# A nanobody against a cyanobacterial GIY-YIG nuclease

The target was a GIY-YIG nuclease family protein from Cyanophyceae.

Target sequence: MGSPHLEAERARLLQLIHGIRRSGSIAPINVWISPVPKGKYLYYKLSSKNPEYKNQHLGKAGSEKYRDWRSRIQRREVLTELEQQLSMLQALIDRQAVADIEIPEE

Starting nanobody, numbered sequentially along the chain: QLQLVESGGGLVQAGGSLRLSCTASGSVFQMGWFRQGPGKEREFVAVINIKRGREYYVDSVKGRFTISRDNAKNTLYLQMNSLKSEDTAVYYCAADGWDYGPGLDYWGKGTRVTVSS

The two are predicted to dock like this:
Amino acid sequence: MGSPHLEAERARLLQLIHGIRRSGSIAPINVWISPVPKGKYLYYKLSSKNPEYKNQHLGKAGSEKYRDWRSRIQRREVLTELEQQLSMLQALIDRQAVADIEIPEE
Amino acid sequence: QLQLVESGGGLVQAGGSLRLSCTASGSVFQMGWFRQGPGKEREFVAVINIKRGREYYVDSVKGRFTISRDNAKNTLYLQMNSLKSEDTAVYYCAADGWDYGPGLDYWGKGTRVTVSS
Repeated sequence: MGSPHLEAERARLLQLIHGIRRSGSIAPINVWISPVPKGKYLYYKLSSKNPEYKNQHLGKAGSEKYRDWRSRIQRREVLTELEQQLSMLQALIDRQAVADIEIPEE
Repeated sequence: QLQLVESGGGLVQAGGSLRLSCTASGSVFQMGWFRQGPGKEREFVAVINIKRGREYYVDSVKGRFTISRDNAKNTLYLQMNSLKSEDTAVYYCAADGWDYGPGLDYWGKGTRVTVSS
């Protein structure tokens, strides 16, 4: 027994999260795209503390490797934001449930 | 569609300073400055990763130029100090948006910087 508005919003967030997870691969949390200047030109590589991903070359902007990893990182960043929103919303739902128990209705 | 609006160009004497601004109309993954001098190809100047805050510069401007961002105003800056005649160029703001494309898909119209001796 909680707020119907909060439960509806939780369901919406869960649906968004599910959709993104089904849409493609998700980059690991410690992998980033880093620019690699070479004279007047800009190239890209993966940066990571994980040796599996460290220093993989992606080429110039627009290359297939660059676009693929950009999409994986984009999905990760959106998911991270949504999961943070879900966690905050769940805490609010839980606090309201506790308040309902502690204050009997008349 | 993401739009980029530059300002701040002008005429300045060698050794002087100038600050360029670029306001983006939406969310961006990376933003940067490029320039094209008379009779030259467009070249990279500086780029900043918005999420990570890391800055990258071409060697010829290191120590003289500083790229920065005001997240509240969604505005990118380029502080240019100790200007030299070789810095004369049209400066372009460019961005990599989150929406699609090959990357660095969005470009401003440019702002002219002229450094006189």

All structures and effects on binding described here were computed rather than measured.

## The binder loop against the target helix

Once F29W, Y56D, D96S and G103V were introduced into the nanobody, the predicted interaction weakened. In the parent, here the starting design, F29 lay against target I33, Y56 covered target P35 and P37, and G103 grazed the surface around target A61. Binder D96 hydrogen-bonded to target Y66 and formed a salt bridge with target R70, which serine cannot do. The variant could not be placed reliably, so no single edit could be blamed, and none was kept.

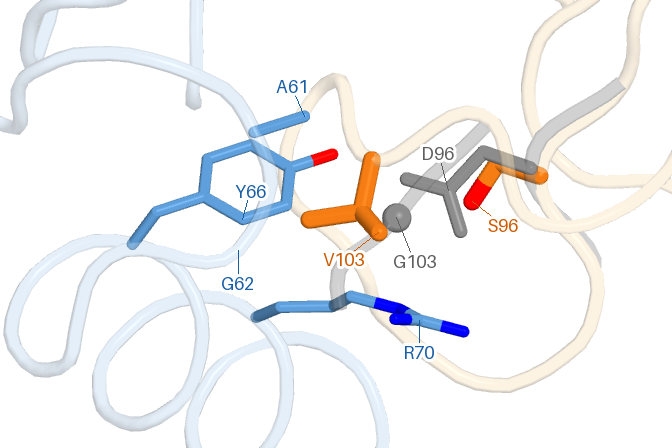
G103V and D96S overlaid on the parent's pose, with old side chains gray, new ones orange, and target A61, G62, Y66 and R70 blue. The close-ups each come from a single predicted structure, whose polar contacts are dashed; the text goes by what most predictions agree on, which may be fewer bonds.

The binder bearing R52G, D96E, G97D and W98P was predicted to underperform the parent and was dropped. R52 had rested on target W32, the G97 backbone had bonded to target R70, and W98 had lain along target I73 and Q74. Removing two large side chains plausibly cost contact surface, but the new pose was too uncertain to confirm it.

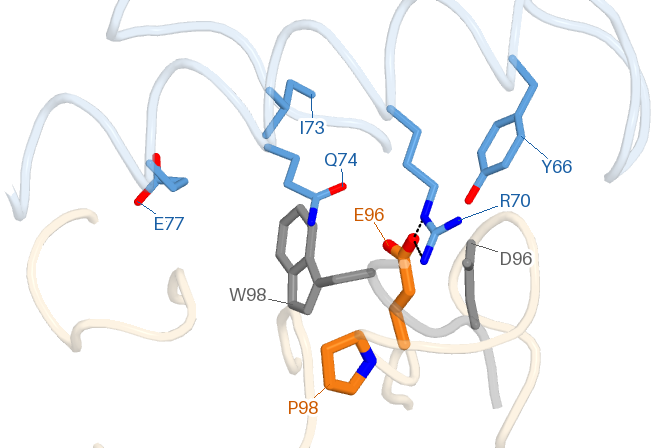
W98P and D96E beside target Y66, R70, I73, Q74 and E77.

With R52S, D96E, W98P and L104F, binding was expected to be poorer, and the parent stayed. The same two large side chains were lost, while L104, which had only skimmed target L42 and Y44, grew bulkier. Again there was no dependable pose. Because both variants changed positions 52, 96 and 98 together, their effects could not be separated.

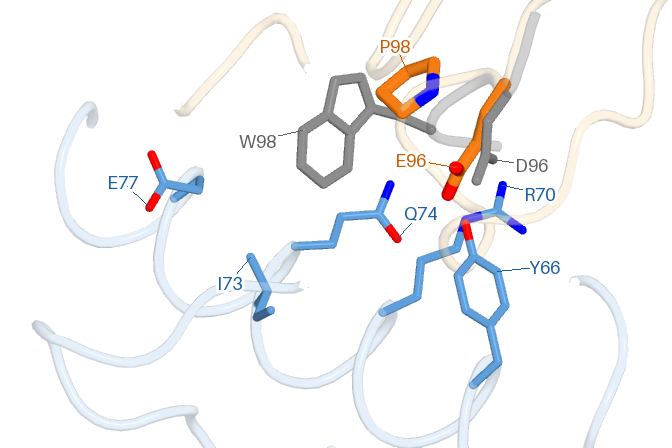
W98P and D96E overlaid on the parent's pose, near target Y66, R70, I73, Q74 and E77.

Once K51R and G101P were introduced, the modelled interaction strengthened greatly, and this variant became the parent. R51 kept the lysine's contact with target W32 but not its salt bridge to target E77, and R52 came off that tryptophan. P101 gave up the glycine's backbone hydrogen bond to target R70, while neighbouring P102 settled against target R67 and R70. Proline may have stiffened the loop in a shape that suited the helix, although neither edit was tried alone.

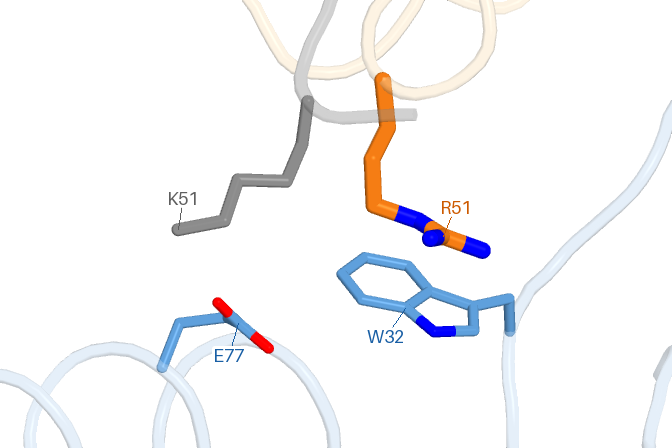
K51R with target W32 and E77.

The binder bearing D96E and G97P fell short of the parent in the prediction and was set aside. E96 kept the bonds to target Y66 and R70, and P97 kept the backbone bond to that arginine. Elsewhere, Q30 gained a hydrogen bond to target Y66 and R52 returned to target W32, but F29 left target I33 and P102 left target R67. The cost may therefore have come from a shift in how the loops sat.

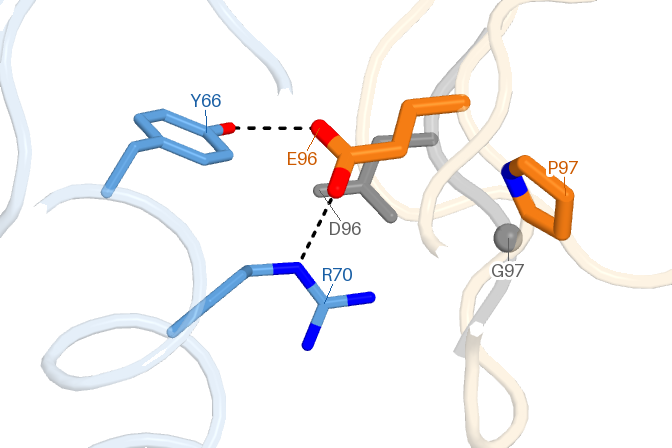
D96E and G97P facing target Y66 and R70.

## Between the target's strands and helix

With F29K, R51E and W98Y, binding was expected to be far poorer, and the edits were discarded. F29 had nestled among target I33, R70 and I73, R51 had leaned on target W32, and W98 had covered target Q74 and E77. No trustworthy pose emerged. Charge repulsion was a plausible cause, with a lysine introduced near target R70 and a glutamate where K51 had once paired with target E77.

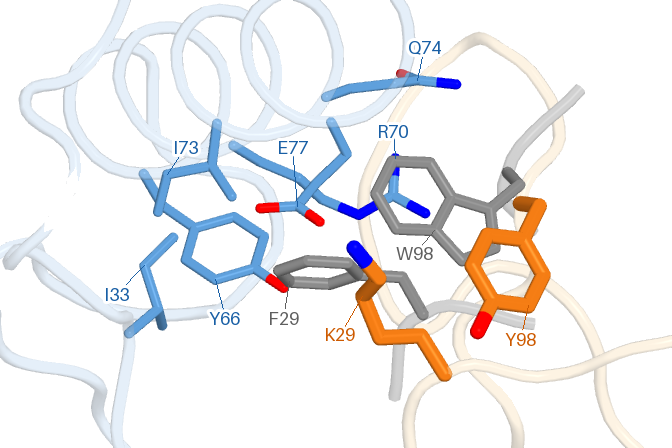
F29K and W98Y among target I33, Y66, R70, I73, Q74 and E77.

Once Q30Y, Y56T and D96G were introduced, the predicted interaction weakened sharply, so the parent stood. Q30 had touched target Y44, Y56 had spanned target P35 and P37, and D96 had linked target Y66 and R70. Glycine cannot make those side-chain bonds, which made it a natural suspect, but the variant's position on the target was unresolved.

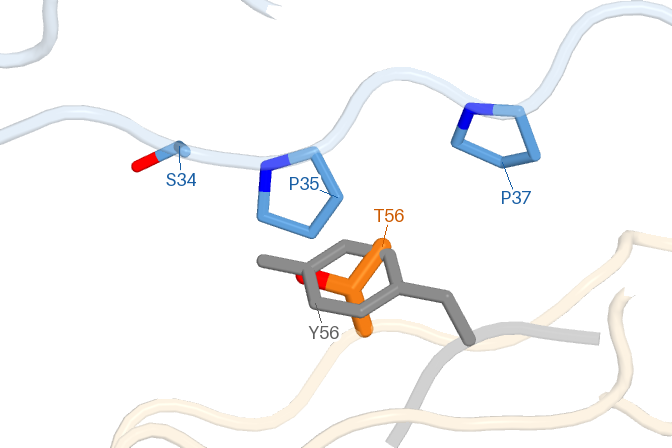
Y56T next to target S34, P35 and P37.

The binder bearing F29Y, N49M and P102S was predicted to outperform the parent and replaced it. N49 had hardly reached target I33 and S34, whereas the longer, nonpolar methionine lay against target P35. Y29 kept only the contact with target R70, and S102 largely released target R67 and R70. Meanwhile, Q30 gained hydrogen bonds to target Y44 and Y66, and R52 regained target W32. Together, these gains apparently outweighed the losses.

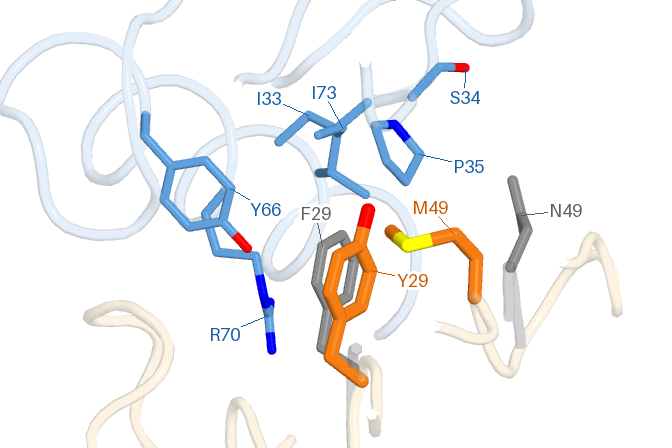
F29Y and N49M with target I33, S34, P35, Y66, R70 and I73.

With Y29F, D96E and W98L, binding was expected to be comparable, and the parent was retained. F29 still met target R70, suggesting that the tyrosine hydroxyl was dispensable, and E96 preserved the bonds to target Y66 and R70. L98 exchanged the tryptophan's contacts with target Q74 and E77 for a backbone bond to target R70, so the indole was not essential in this combination.

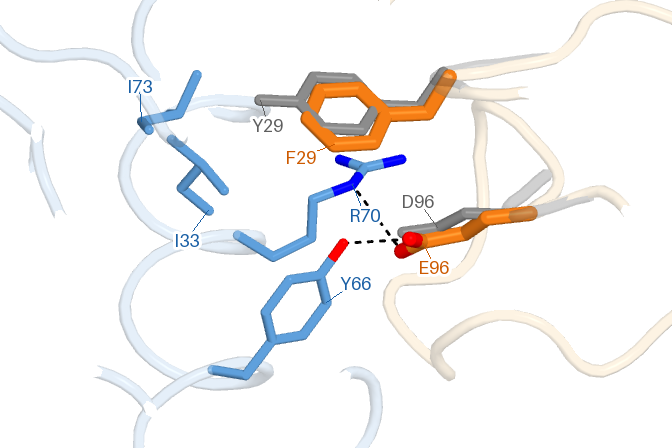
D96E and Y29F near target I33, Y66, R70 and I73.

Once R52L, Y56D and D99L were introduced, the computed interaction weakened, and none was carried forward. L52 still touched target W32, D56 still reached target P35 and P37, and L99 added a backbone bond to target Q74. The contacts did not explain the decline. One possibility was the cost of stripping water from a carboxylate held against two nonpolar proline rings.

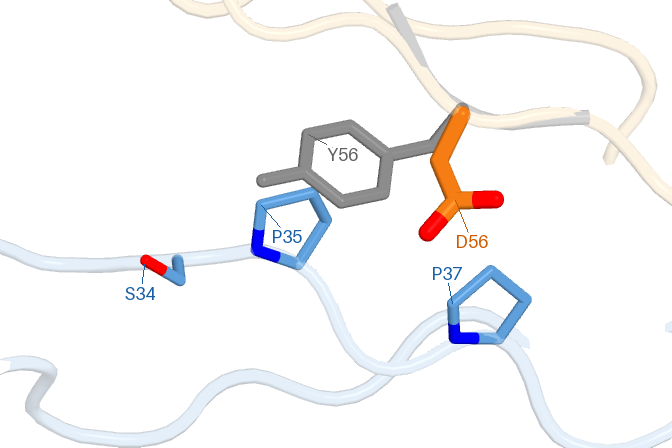
Y56D beside target S34, P35 and P37.

## Around target Y66 and R70

The binder bearing M49I, R52E, D96Q and G97E fell far below the parent in predicted binding and was dropped. I49 stayed on target P35, but E52 all but lost target W32. Neutral Q96 kept the hydrogen bond to target Y66 without the salt bridge to target R70, and E97 lost the backbone bond to the same arginine. Losing both links probably mattered, and an acid at 97 did not stand in for the one at 96.

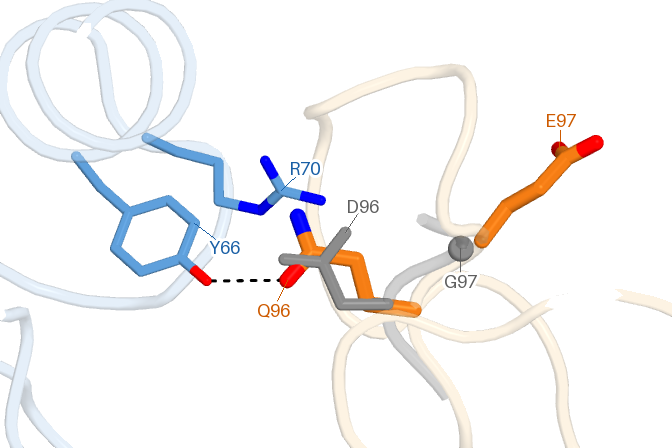
D96Q and G97E with target Y66 and R70.

With D96E, G97P, D99F and Y100T, binding was expected to be better, and this variant became the parent. E96 and P97 maintained the bonds to target Y66 and R70, and the W98 backbone gained one to that arginine. F99 only brushed target Q74, and position 100 made no lasting contact before or after. D96E and G97P had been unfavorable in an earlier parent, so context evidently mattered. The edits at 99 and 100 may have helped through loop shape or charge, but the parent had also changed in between.

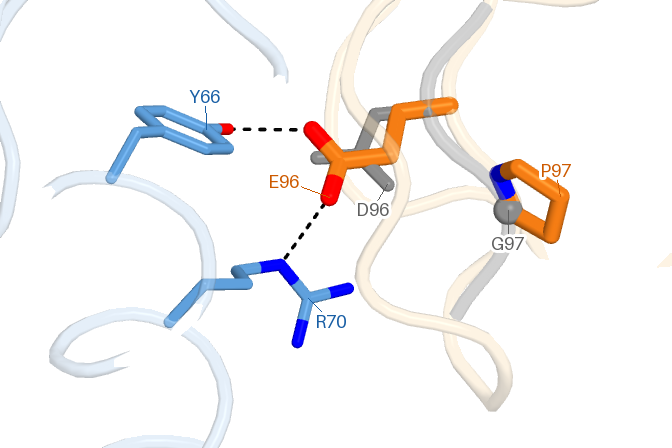
D96E and G97P alongside target Y66 and R70.

## The strand from target W32 to P37

Once M49L and Y56V were introduced, the predicted interaction was essentially unaltered, and the parent stayed. L49 still met target P35, and V56 reached both target P35 and P37, although R51 and W98 lost their contacts with target E77. These prolines seemed content with nonpolar partners of different sizes.

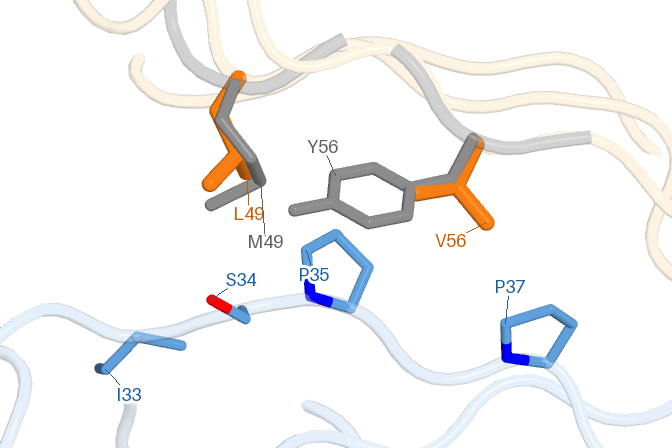
Y56V and M49L along target I33, S34, P35 and P37.

The binder bearing I50V and R52S performed like the parent in the prediction and was not adopted. Neither residue at 50 engaged the target consistently, and S52 gave up the arginine's contact with target W32. That contact thus appeared to be worth little here.

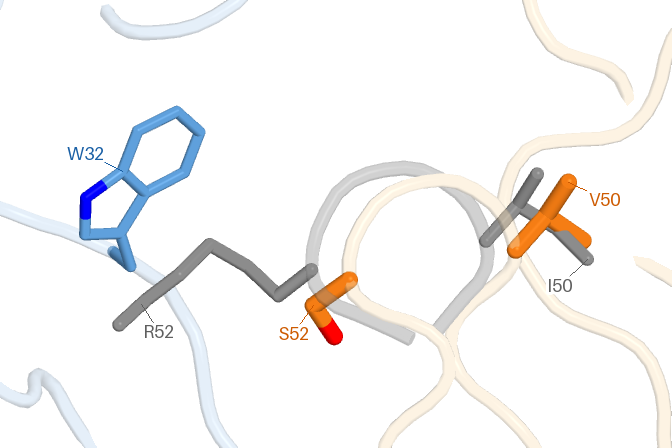
R52S and I50V near target W32.

## The helix face and its borders

With Y29E, M49S, G103F and L104V, binding was expected to be far poorer, and the edits were discarded. They removed the ring lying on target R70 and the methionine on target P35. They also placed a bulky side chain close to target A61, G62 and Y66, and trimmed the peripheral L104. Lost contact surface and crowding were both plausible, but without a credible pose they could not be distinguished.

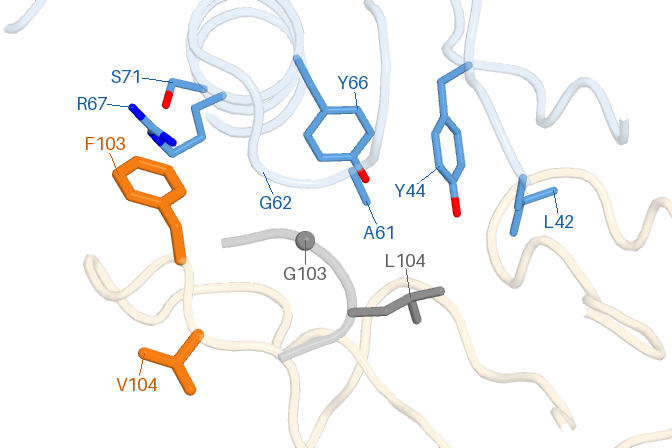
G103F and L104V overlaid on the parent's pose, with target L42, Y44, A61, G62, Y66, R67 and S71.

Once W98P and S102A were introduced, the modelled interaction weakened, leaving the parent in place. Position 102 remained marginal, near target G62. P98 kept the backbone bond to target R70 but lost the one to target Q74 and the contact with target E77. Leucine had shed those same contacts in a variant that held level, so proline's constrained backbone may have been the greater problem.

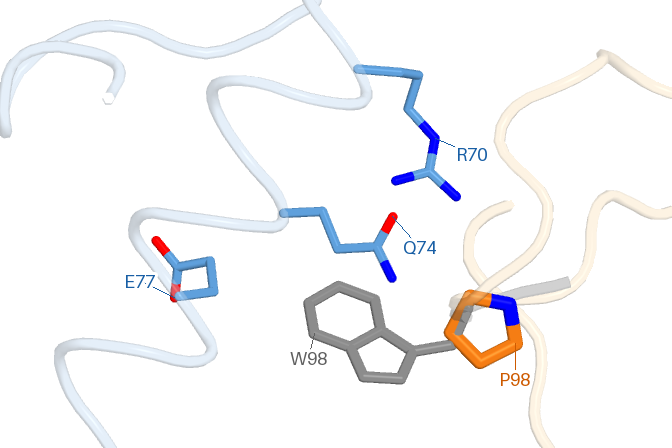
W98P with target R70, Q74 and E77.

The binder bearing V47I and F99L was predicted to match the parent, which was kept. I47 occupied the same nonpolar patch on target P35 and L42 as valine had. L99 formed a backbone bond to target Q74, which phenylalanine had only grazed, with no evident net benefit.

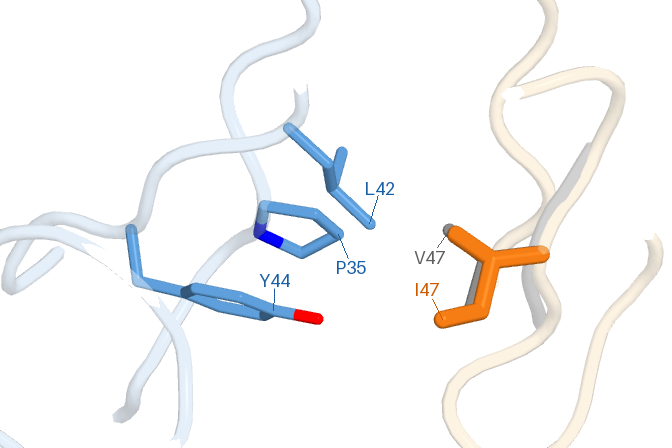
V47I beside target P35, L42 and Y44.

With Y29L, R52K, E96D and P101D, binding was expected to be far poorer, and the variant was dropped. D96 retained the bonds to target Y66 and R70, and K52 lost a contact with target W32 that had already seemed expendable. More suggestively, the rings of Y29 and P101 had both pressed against target R70, and their replacements scarcely reached it. The backbones of T100 and S102 bonded to that arginine in place of W98, but apparently could not compensate.

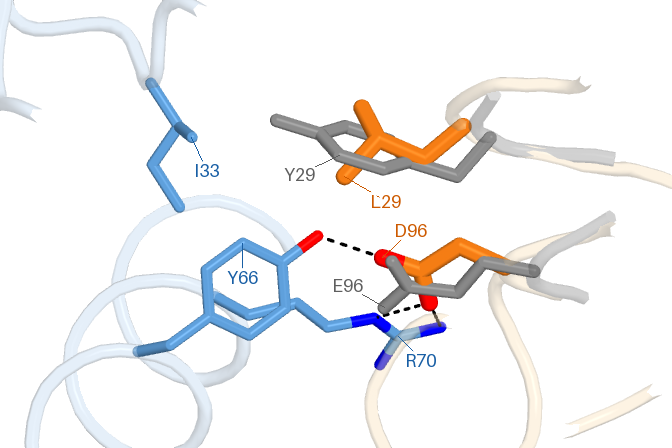
E96D and Y29L near target I33, Y66 and R70.

## The interface as a whole

The best design carried F29Y, N49M, K51R, D96E, G97P, D99F, Y100T, G101P and P102S. Its interface was modelled with confidence, and its predicted binding was far better than that of the start.

Final sequence: QLQLVESGGGLVQAGGSLRLSCTASGSVYQMGWFRQGPGKEREFVAVIMIRRGREYYVDSVKGRFTISRDNAKNTLYLQMNSLKSEDTAVYYCAAEPWFTPSGLDYWGKGTRVTVSS

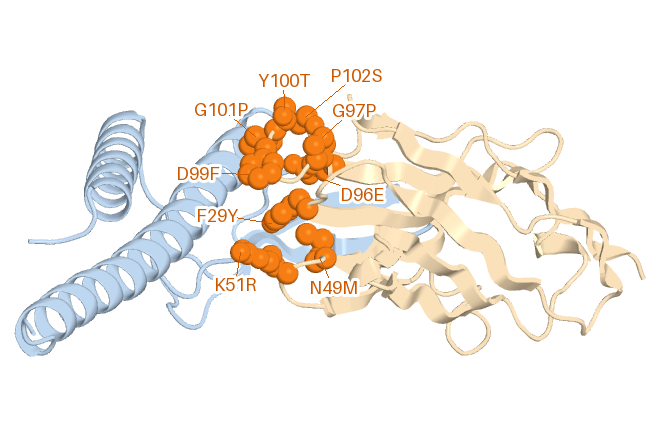
The final complex, with the target pale blue, the binder pale orange, and side chains that differ from the start as orange spheres.

Above all, the predictions favored a binder that surrounded target R70. That meant aspartate or glutamate at 96, which also bonded to target Y66, an aromatic ring at 29, proline at 101, and backbone hydrogen bonds from 97 and 98. Nearby, Q30 bonded to target Y44 and Y66, W98 engaged target Q74 and E77, and R51 paired with target E77 in the final model.

On the strands, the predictions favored nonpolar or aromatic side chains against target P35, P37 and L42: valine or isoleucine at 47, methionine or leucine at 49, and tyrosine or valine at 56. Binder E41, E43 and F44 held the region around target K40 but were never varied. Positions 50, 52 and 99 allowed some latitude.

The predictions argued against removing the acid at 96, placing a charge at 29 or an acid at 51 or 101, and using a small polar residue at 56, proline at 98 or bulk at 103. Every variant combined several edits, so these preferences remain inferences, and the same edits could fare differently in different company.